A tyrosine at the very end of the target chain marked this site, closing a strand that paired with a strand of the 63-residue minibinder. The target was a DUF4142 domain-containing protein from Bacteroidota.

Target sequence: MKSIFASLSILFLLVSCNQPSAENYFDRTTLNSNKLVGFGSADFDRYAQLQETGQLFKLTNGEMEKTDKISEHITTYIIPDIEKNIEQIEELKPTEETEEMIVKSLRLFNYVKNIYETEYLTIANMMDNGEEVDEINEALSLMNSVTFTKFSVLLEELWEVALPYAEANGIEVKTY

Starting binder: KKYRILLIQMAFSEDEALKILKEEIEENGEEDAEEIASAYFGEDSEDAQKFVKEVEEEEKEKE

Predicted structure:
């Protein structure tokens, strides 16, 4: 009995050392979607507010520098930050229990990154170049109308698999 | 209170999300601020640390 326990313990320890915890799978795939709060025109309201208060920044070699350019904030901070989140998800070893959650998460985060790289930069350049407020607002409204449904579906598809995963693994989730 | 806080409403702004976190801290006490921030941002998050620091500064101003 003792040697059987020791053998099983050693085997399980080796597997555990090579596999993230259930919390780590959930946090990387799903909890980090909290970072996507404000996706759409709300993000641009925030960027404008940061600009107005002198808090808008860019990163140069990891250091914060003041900038007036929303495009620099997006290219040096927003996009690299979501790229880091995507990399953290890609590092997860898929298992039978987690494969669908990982796939759904990567679909969501890659979609958002694509919008950051295309629609966000287009609008940021309009704002940085001082284009008319009415033109900027029309572009924001069009972006929201094109992106909101897809973003919402991708989030819901992720939550649909991730919340049962959390429950099955004893992760208590309070939702808002 | 080891748990996670997940936003599942698509129309949240960052200000609304921060308000939710601050209300959680008021209900559970400021000594739990780090735990609540970790529940939302994740363990060892720089954003969680920044949030806790901002909450502490706001509490100083109220006094």
């Amino acid at each position: 009995m003792k040697s059987i326990f020791a053998s099983l313990s050693i085997l399980f320890l080796l597997v555990s050392c090579n596999q993230p915890s259930a919390e780590n799978y959930f946090d990387r795939t799903t909890l980090n979607s909290n970072k996507l709060v404000g996706f759409g025109s709300a993000d641009f309201d925030r960027y404008a507010q940061l600009q107005e208060t002198g808090q808008l920044f860019k990163l140069t070699n990891g250091e914060m520098e003041k900038t007036d350019k929303i495009s620099e904030h997006i290219t040096t901070y927003i996009i690299p930050d979501i790229e880091k989140n995507i990399e953290q998800i890609e590092e997860l070893k898929p298992t039978e229990e987690t494969e669908e959650m990982i796939v759904k998460s990567l679909r969501l985060f890659n979609y958002v990154k694509n919008i950051y790289e295309t629609e966000y930069l287009t609008i940021a350049n309009m704002m940085d170049n001082g284009e008319e407020v009415d033109e900027i607002n029309e572009a924001l409204s069009l972006m929201n109308s094109v992106t909101f449904t897809k973003f919402s579906v991708l989030l819901e598809e992720l939550w649909e698999v991730a919340l049962p995963y959390a429950e099955a693994n004893g992760i208590e989730v309070k939702t808002y | 209170k080891k748990y996670r806080i997940l936003l599942i409403q698509m129309a949240f702004s960052e200000d609304e999300a921060l308000k939710i976190l601050k209300e959680e801290i008021e209900e559970n006490g400021e000594e739990d601020a780090e735990e609540i921030a970790s529940a939302y941002f994740g363990e060892d998050s720089e954003d969680a640390q920044k949030f806790v620091k901002e909450v502490e500064e706001e509490e100083k101003e109220k006094e």

All structures and outcomes here were computed, not measured. Initially, the binder's strand and following loop made backbone hydrogen bonds to target Glu172, Lys174 and Tyr176. Each design edited the running best, beginning with this binder.

Were the binder to take on valine in place of both Ile5 and Leu6, and serine in place of Glu24, the predicted result would be a large loss of binding. No reliable pose emerged. Ile5 had rested on target Tyr176, Leu6 on target Thr30 and Val173, and Glu24 had paired with target Lys174, so shortening them together may have undermined the strand pairing.

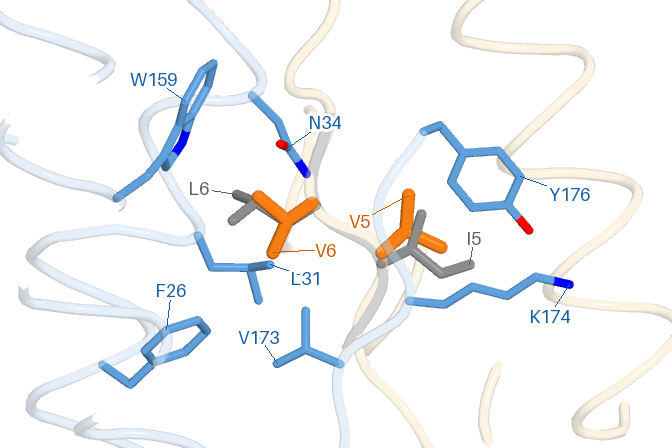
Valine in place of Ile5 and Leu6, with old side chains gray, new ones orange, and target residues including Asn34, Val173 and Tyr176 blue. In every panel, a dashed line is a polar contact in that particular model; the discussion ignores those that don't recur across predictions.

With leucine in place of Ile8 and aspartate in place of Gln9, one would expect weaker binding than from the running best. Leu8 kept the contacts with target Trp159 and Thr175, but Asp9 no longer lay against target Tyr176, and binder Arg4 lost its backbone bond to target Glu172. Either edit could have been responsible.

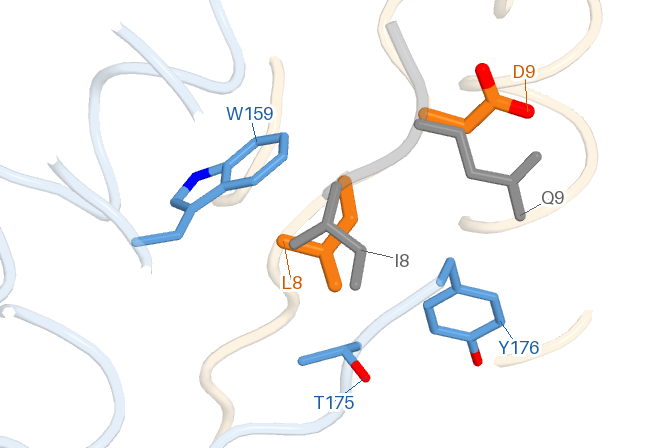
Leucine in place of Ile8 and aspartate in place of Gln9, beside target Trp159, Thr175 and Tyr176.

In the design with isoleucine in place of Leu7, predicted recognition of the target improved. Ile7 still reached target Asn34 and Val37 and added Tyr176, although binder Phe12 withdrew from the latter two. A beta-branched side chain generally suits a strand, which may have helped. This became the running best.

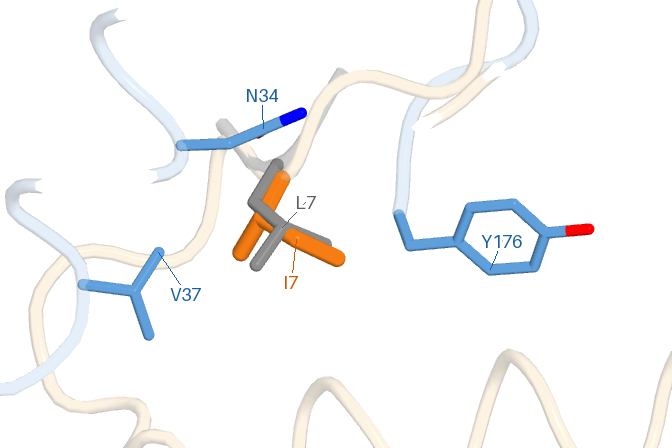
Isoleucine in place of Leu7, near target Asn34, Val37 and Tyr176.

Putting threonine in place of Glu14 left predicted binding about the same. The salt bridge to target Arg46 disappeared, but Thr14 still touched that arginine and hydrogen-bonded to the backbone of target Val37, perhaps an even trade. The edit was not kept.

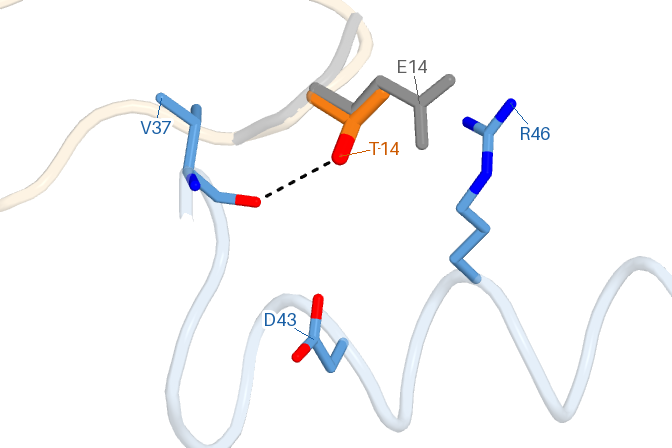
Threonine in place of Glu14, near target Val37 and Arg46.

A design with glycine in place of Ala11, proline in place of Glu14 and glutamate in place of Ala39 was expected to bind far more weakly. Pro14 met target Gly38 and Arg46 without a salt bridge, while the other positions hardly engaged the target. Since threonine had shed that bridge harmlessly, altered backbone preferences seemed a likelier cause.

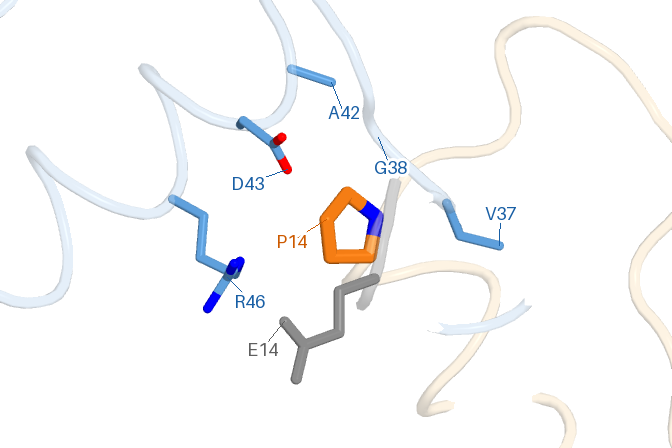
Proline in place of Glu14, near target Gly38 and Arg46.

With glutamine in place of Asp15, arginine in place of Tyr40 and asparagine in place of Asp47, modelled recognition was far poorer. The binder could not be placed with confidence. Asp15 had paired with target Arg46 and Tyr40 had lain against target Asn34, and losing either interaction may have mattered.

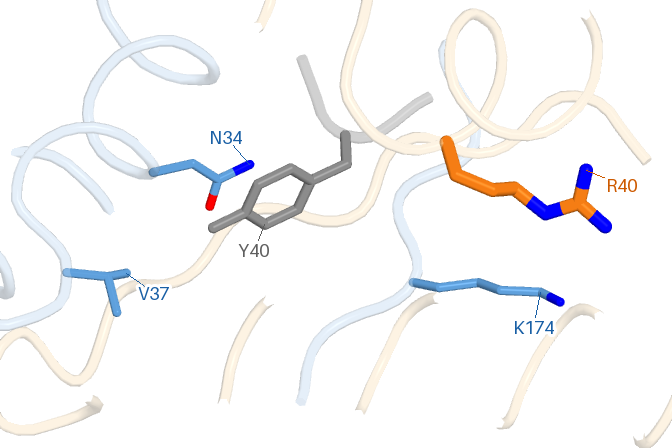
Arginine in place of Tyr40, laid onto the earlier pose, near target Asn34, Val37 and Lys174.

Were the binder given methionine in place of Arg4, valine in place of Ile8 and tryptophan in place of Gln9, predicted binding would fall sharply. There was no dependable pose to inspect. Arg4 had stretched across target Phe26 and Leu31 and formed a salt bridge with target Asp27, which methionine could not reproduce.

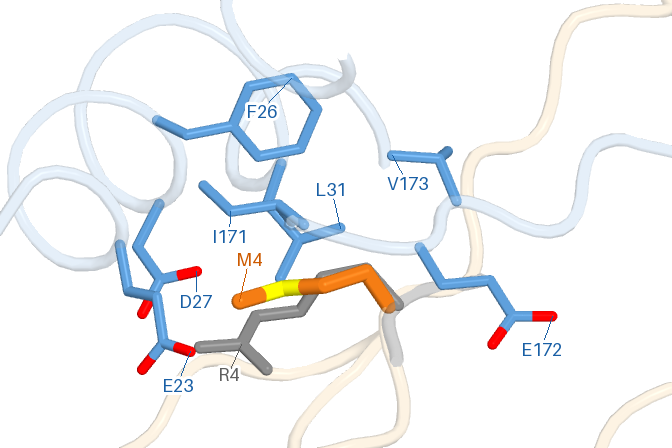
Methionine in place of Arg4, near target Phe26, Asp27 and Leu31.

One would expect the design with leucine in place of both Ile8 and Glu54 to bind more weakly. Leu8 met target Trp159, Thr175 and Tyr176 just as isoleucine had, and binder position 54 made no lasting contact either way. The contacts did not explain the loss.

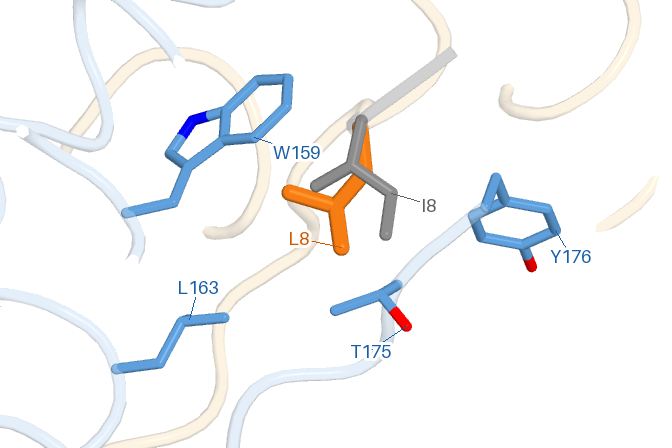
Leucine in place of Ile8, near target Trp159, Leu163 and Thr175.

In the design with leucine in place of Arg4, phenylalanine in place of Asp15 and arginine in place of Glu24, computed recognition was much poorer. The salt bridges to target Asp27, Arg46 and Lys174 at these positions vanished, and Arg24 put a positive charge beside that lysine. Leu4 retained the backbone pairing, which pointed toward mismatched charges.

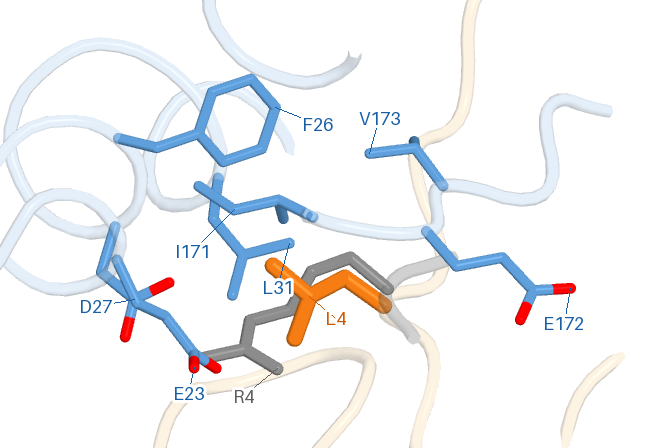
Leucine in place of Arg4, near target Phe26, Asp27 and Ile171.

Taking on phenylalanine in place of Leu6, serine in place of Ile8 and valine in place of Met10 brought a predicted loss of binding. Phe6 left target Thr30 and Val173 for Trp159 and Thr175, Ser8 kept only its backbone bond, and Val10 did not reach target Trp159. The hydrophobic fit around that tryptophan probably suffered.

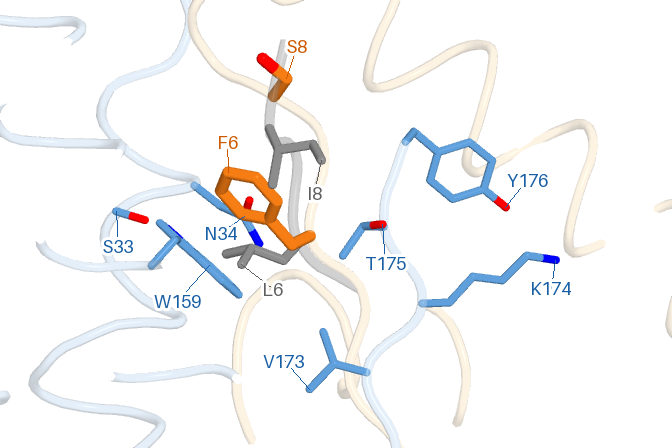
Phenylalanine in place of Leu6 and serine in place of Ile8, near target Trp159, Val173 and Thr175.

With tyrosine in place of Leu6, aspartate in place of Glu24 and glutamate in place of Phe41, one would expect far weaker binding. No convincing complex was modelled. A ring may have fitted poorly where Leu6 met target Thr30 and Val173, or the shorter acid may have missed target Lys174 and Tyr176. Phe41 had only grazed the target.

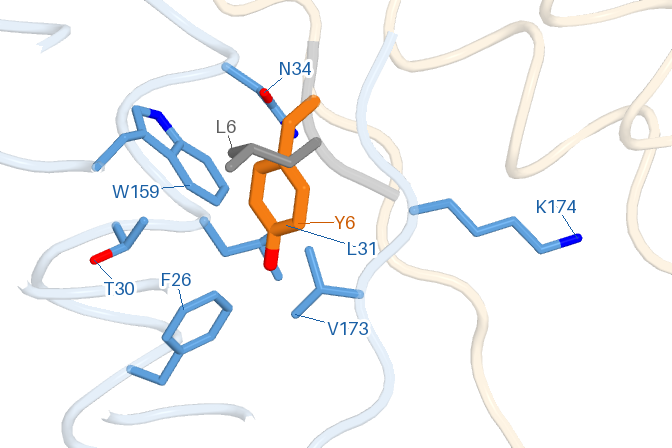
Tyrosine in place of Leu6, near target Thr30, Leu31 and Val173.

With aspartate in place of Glu14, predicted recognition was poorer. Shorter by one methylene, Asp14 lost the salt bridge and merely brushed target Val37 and Arg46. Unlike threonine, it apparently offered little in return.

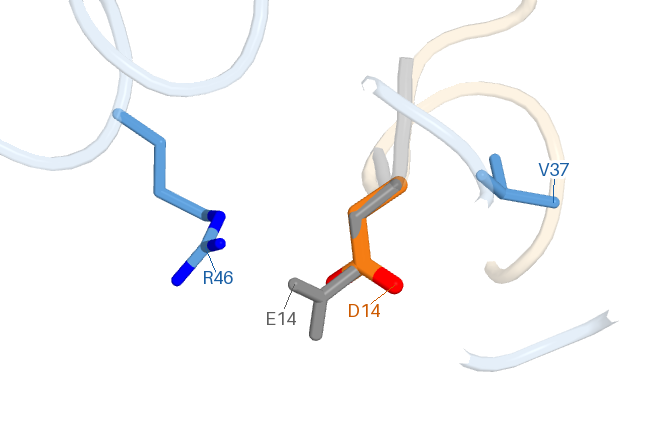
Aspartate in place of Glu14, near target Val37 and Arg46.

Were the binder to carry serine in place of Gln9, tryptophan in place of Glu24 and glutamine in place of Tyr40, a large loss of binding would be predicted. Trp24 lay along target Lys174 to Tyr176 without glutamate's polar bonds, and Gln40 left target Asn34. The binder shifted, and its Leu6 lost target Val173, suggesting a disturbed strand interface.

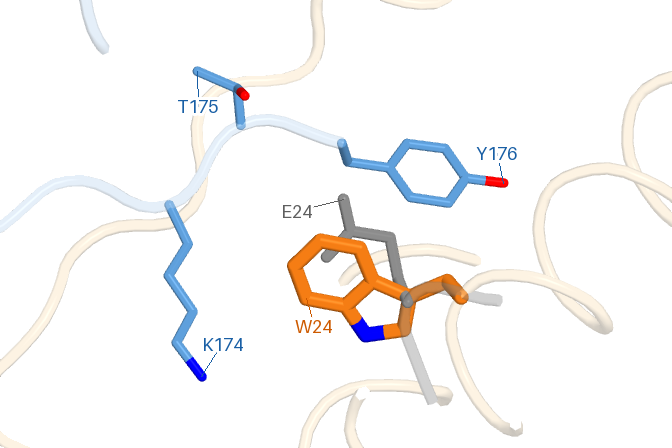
Tryptophan in place of Glu24, with the old binder laid onto the new pose, near target Lys174, Thr175 and Tyr176.

A design with leucine in place of Ile8, methionine in place of Glu14 and isoleucine in place of Glu46 was expected to bind more tightly. Where Glu46 had made no lasting contact, Ile46 settled onto a hydrophobic patch of target Phe57, Leu59, Met64 and Tyr77. Met14 traded the salt bridge for packing along target Lys35, Val37 and Arg46, while Leu8 kept the same partners. The new patch was a plausible cause, though no edit was isolated. All three entered the running best.

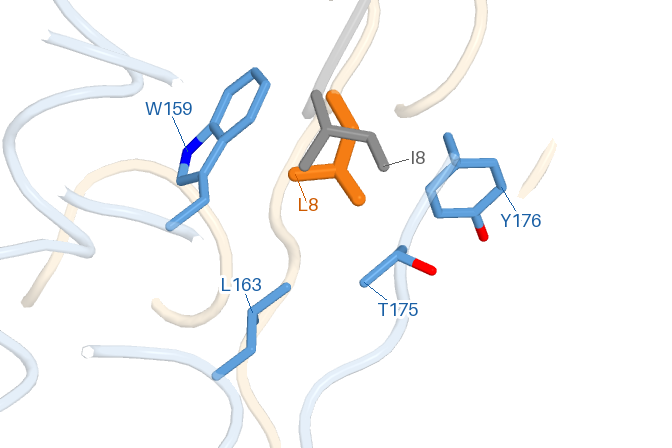
Leucine in place of Ile8, beside target Trp159, Thr175 and Tyr176.

In the design with leucine in place of Met10, modelled recognition roughly equalled that of the running best. Both hydrophobic side chains touched target Ser152, Leu155, Glu156 and Trp159, so they seemed interchangeable. Methionine stayed.

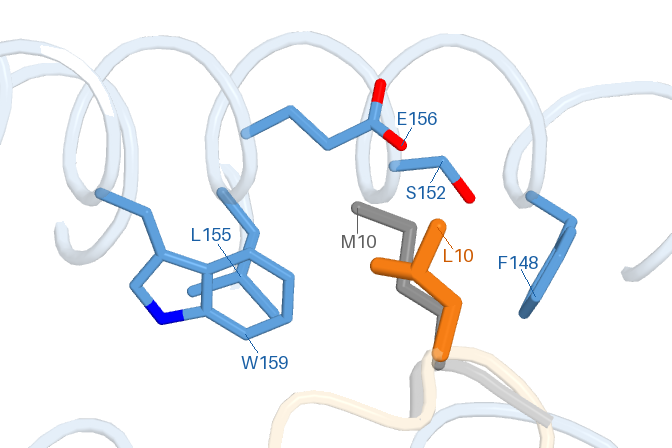
Leucine in place of Met10, near target Ser152, Leu155 and Trp159.

Introducing methionine in place of Leu6 made essentially no change in predicted binding. The flexible chain added target Thr30 and Asn34 to its contacts with Leu31 and Val173, and binder Leu8 reached target Leu163. Broader contact was evidently not enough, and the running best stood.

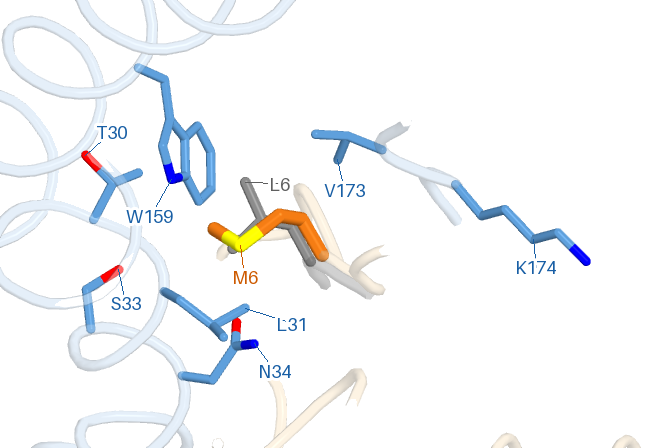
Methionine in place of Leu6, near target Thr30, Leu31 and Asn34.

With methionine in place of Leu6 and valine in place of Met10, one would expect tighter binding. Met6 made the same broader contacts, and binder Ile7 gained target Tyr176. Val10 gave up target Leu155 but held Ser152, Glu156 and Trp159. Since Met6 alone had been neutral, valine appeared to tip the balance in this setting, perhaps by letting the loop settle. Both edits were carried forward.

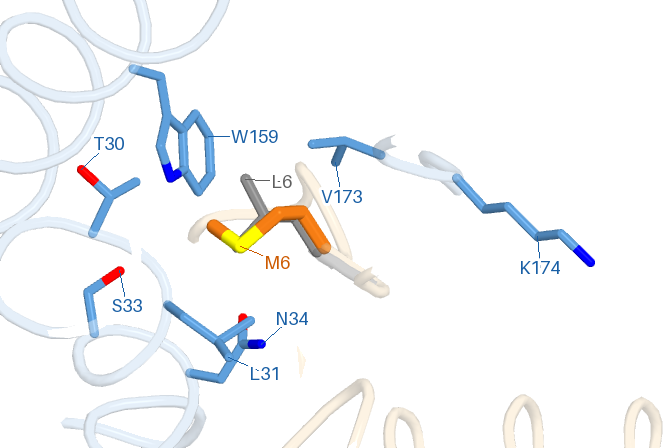
Methionine in place of Leu6, beside target Thr30, Asn34 and Val173.

With glutamine in place of Tyr3, computed recognition was poorer. The ring had lain against target Glu172 and Lys174, which glutamine scarcely reached. A broad aromatic face probably covered those long side chains better.

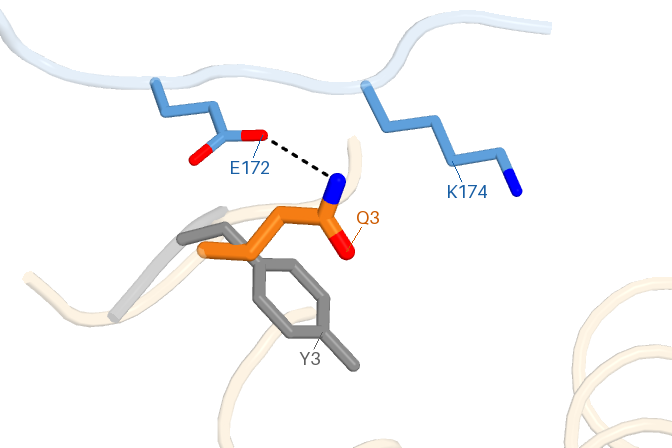
Glutamine in place of Tyr3, near target Glu172 and Lys174.

Were the binder to take on glutamate in place of Lys2, lysine in place of Glu24 and aspartate in place of Phe41, predicted binding would drop steeply. Glu2 remained peripheral, Lys24 lost the hydrogen bond to target Tyr176, and Asp41 made a backbone hydrogen bond with target Arg46. The binder moved, taking its Ile7 off target Tyr176 and its Leu8 off target Leu163, which likely contributed.

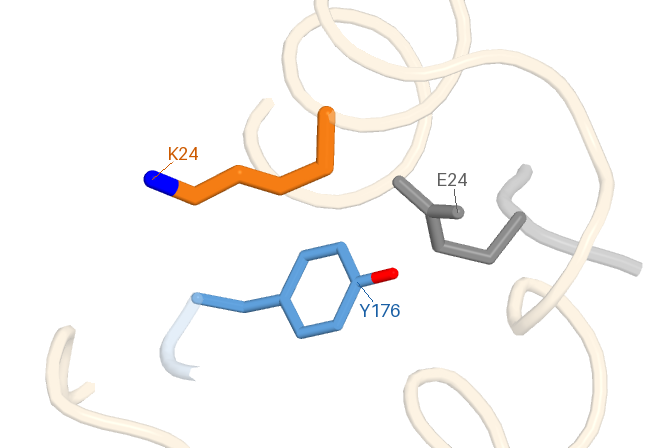
Lysine in place of Glu24, with the old binder laid onto the new pose, near target Tyr176.

The best design overall carried Met6, Ile7, Leu8, Val10, Met14 and Ile46. Its interface was confidently modelled, and it was predicted to bind far better than the start.

Final binder: KKYRIMILQVAFSMDEALKILKEEIEENGEEDAEEIASAYFGEDSIDAQKFVKEVEEEEKEKE

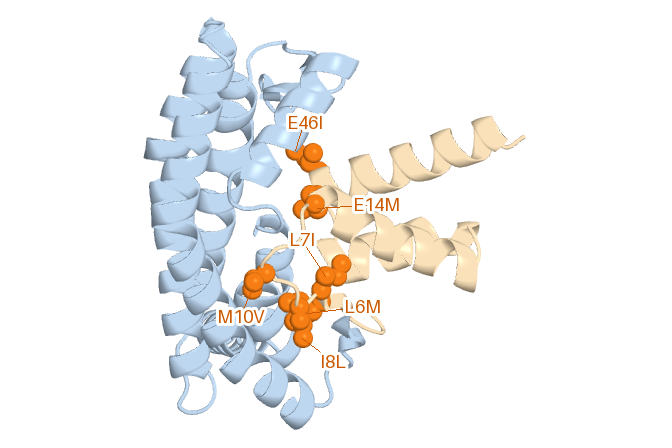
The final complex, with the target pale blue, the binder pale orange and side chains that differ from the start as orange spheres.

The predictions favored a binder whose backbone paired with target Glu172, Lys174 and Tyr176, supported by an aromatic residue at binder position 3 and an arginine at 4 facing target Asp27. They preferred nonaromatic hydrophobic side chains further along the binder: isoleucine at 7 against target Tyr176, and methionine at 6 together with valine at 10, which joined Leu8 on target Trp159. Binder position 14 accepted glutamate, threonine or methionine, each reaching target Arg46, and a hydrophobic residue at binder position 46 appeared useful against target Phe57, Leu59 and Tyr77.

The predictions disfavored glutamine at binder position 3 and aspartate at 14. On the less certain evidence of combined edits, they also argued against rings at 6, smaller side chains at 8, acids at 41, and replacing the binder's Arg4, Gln9, Asp15, Glu24 or Tyr40.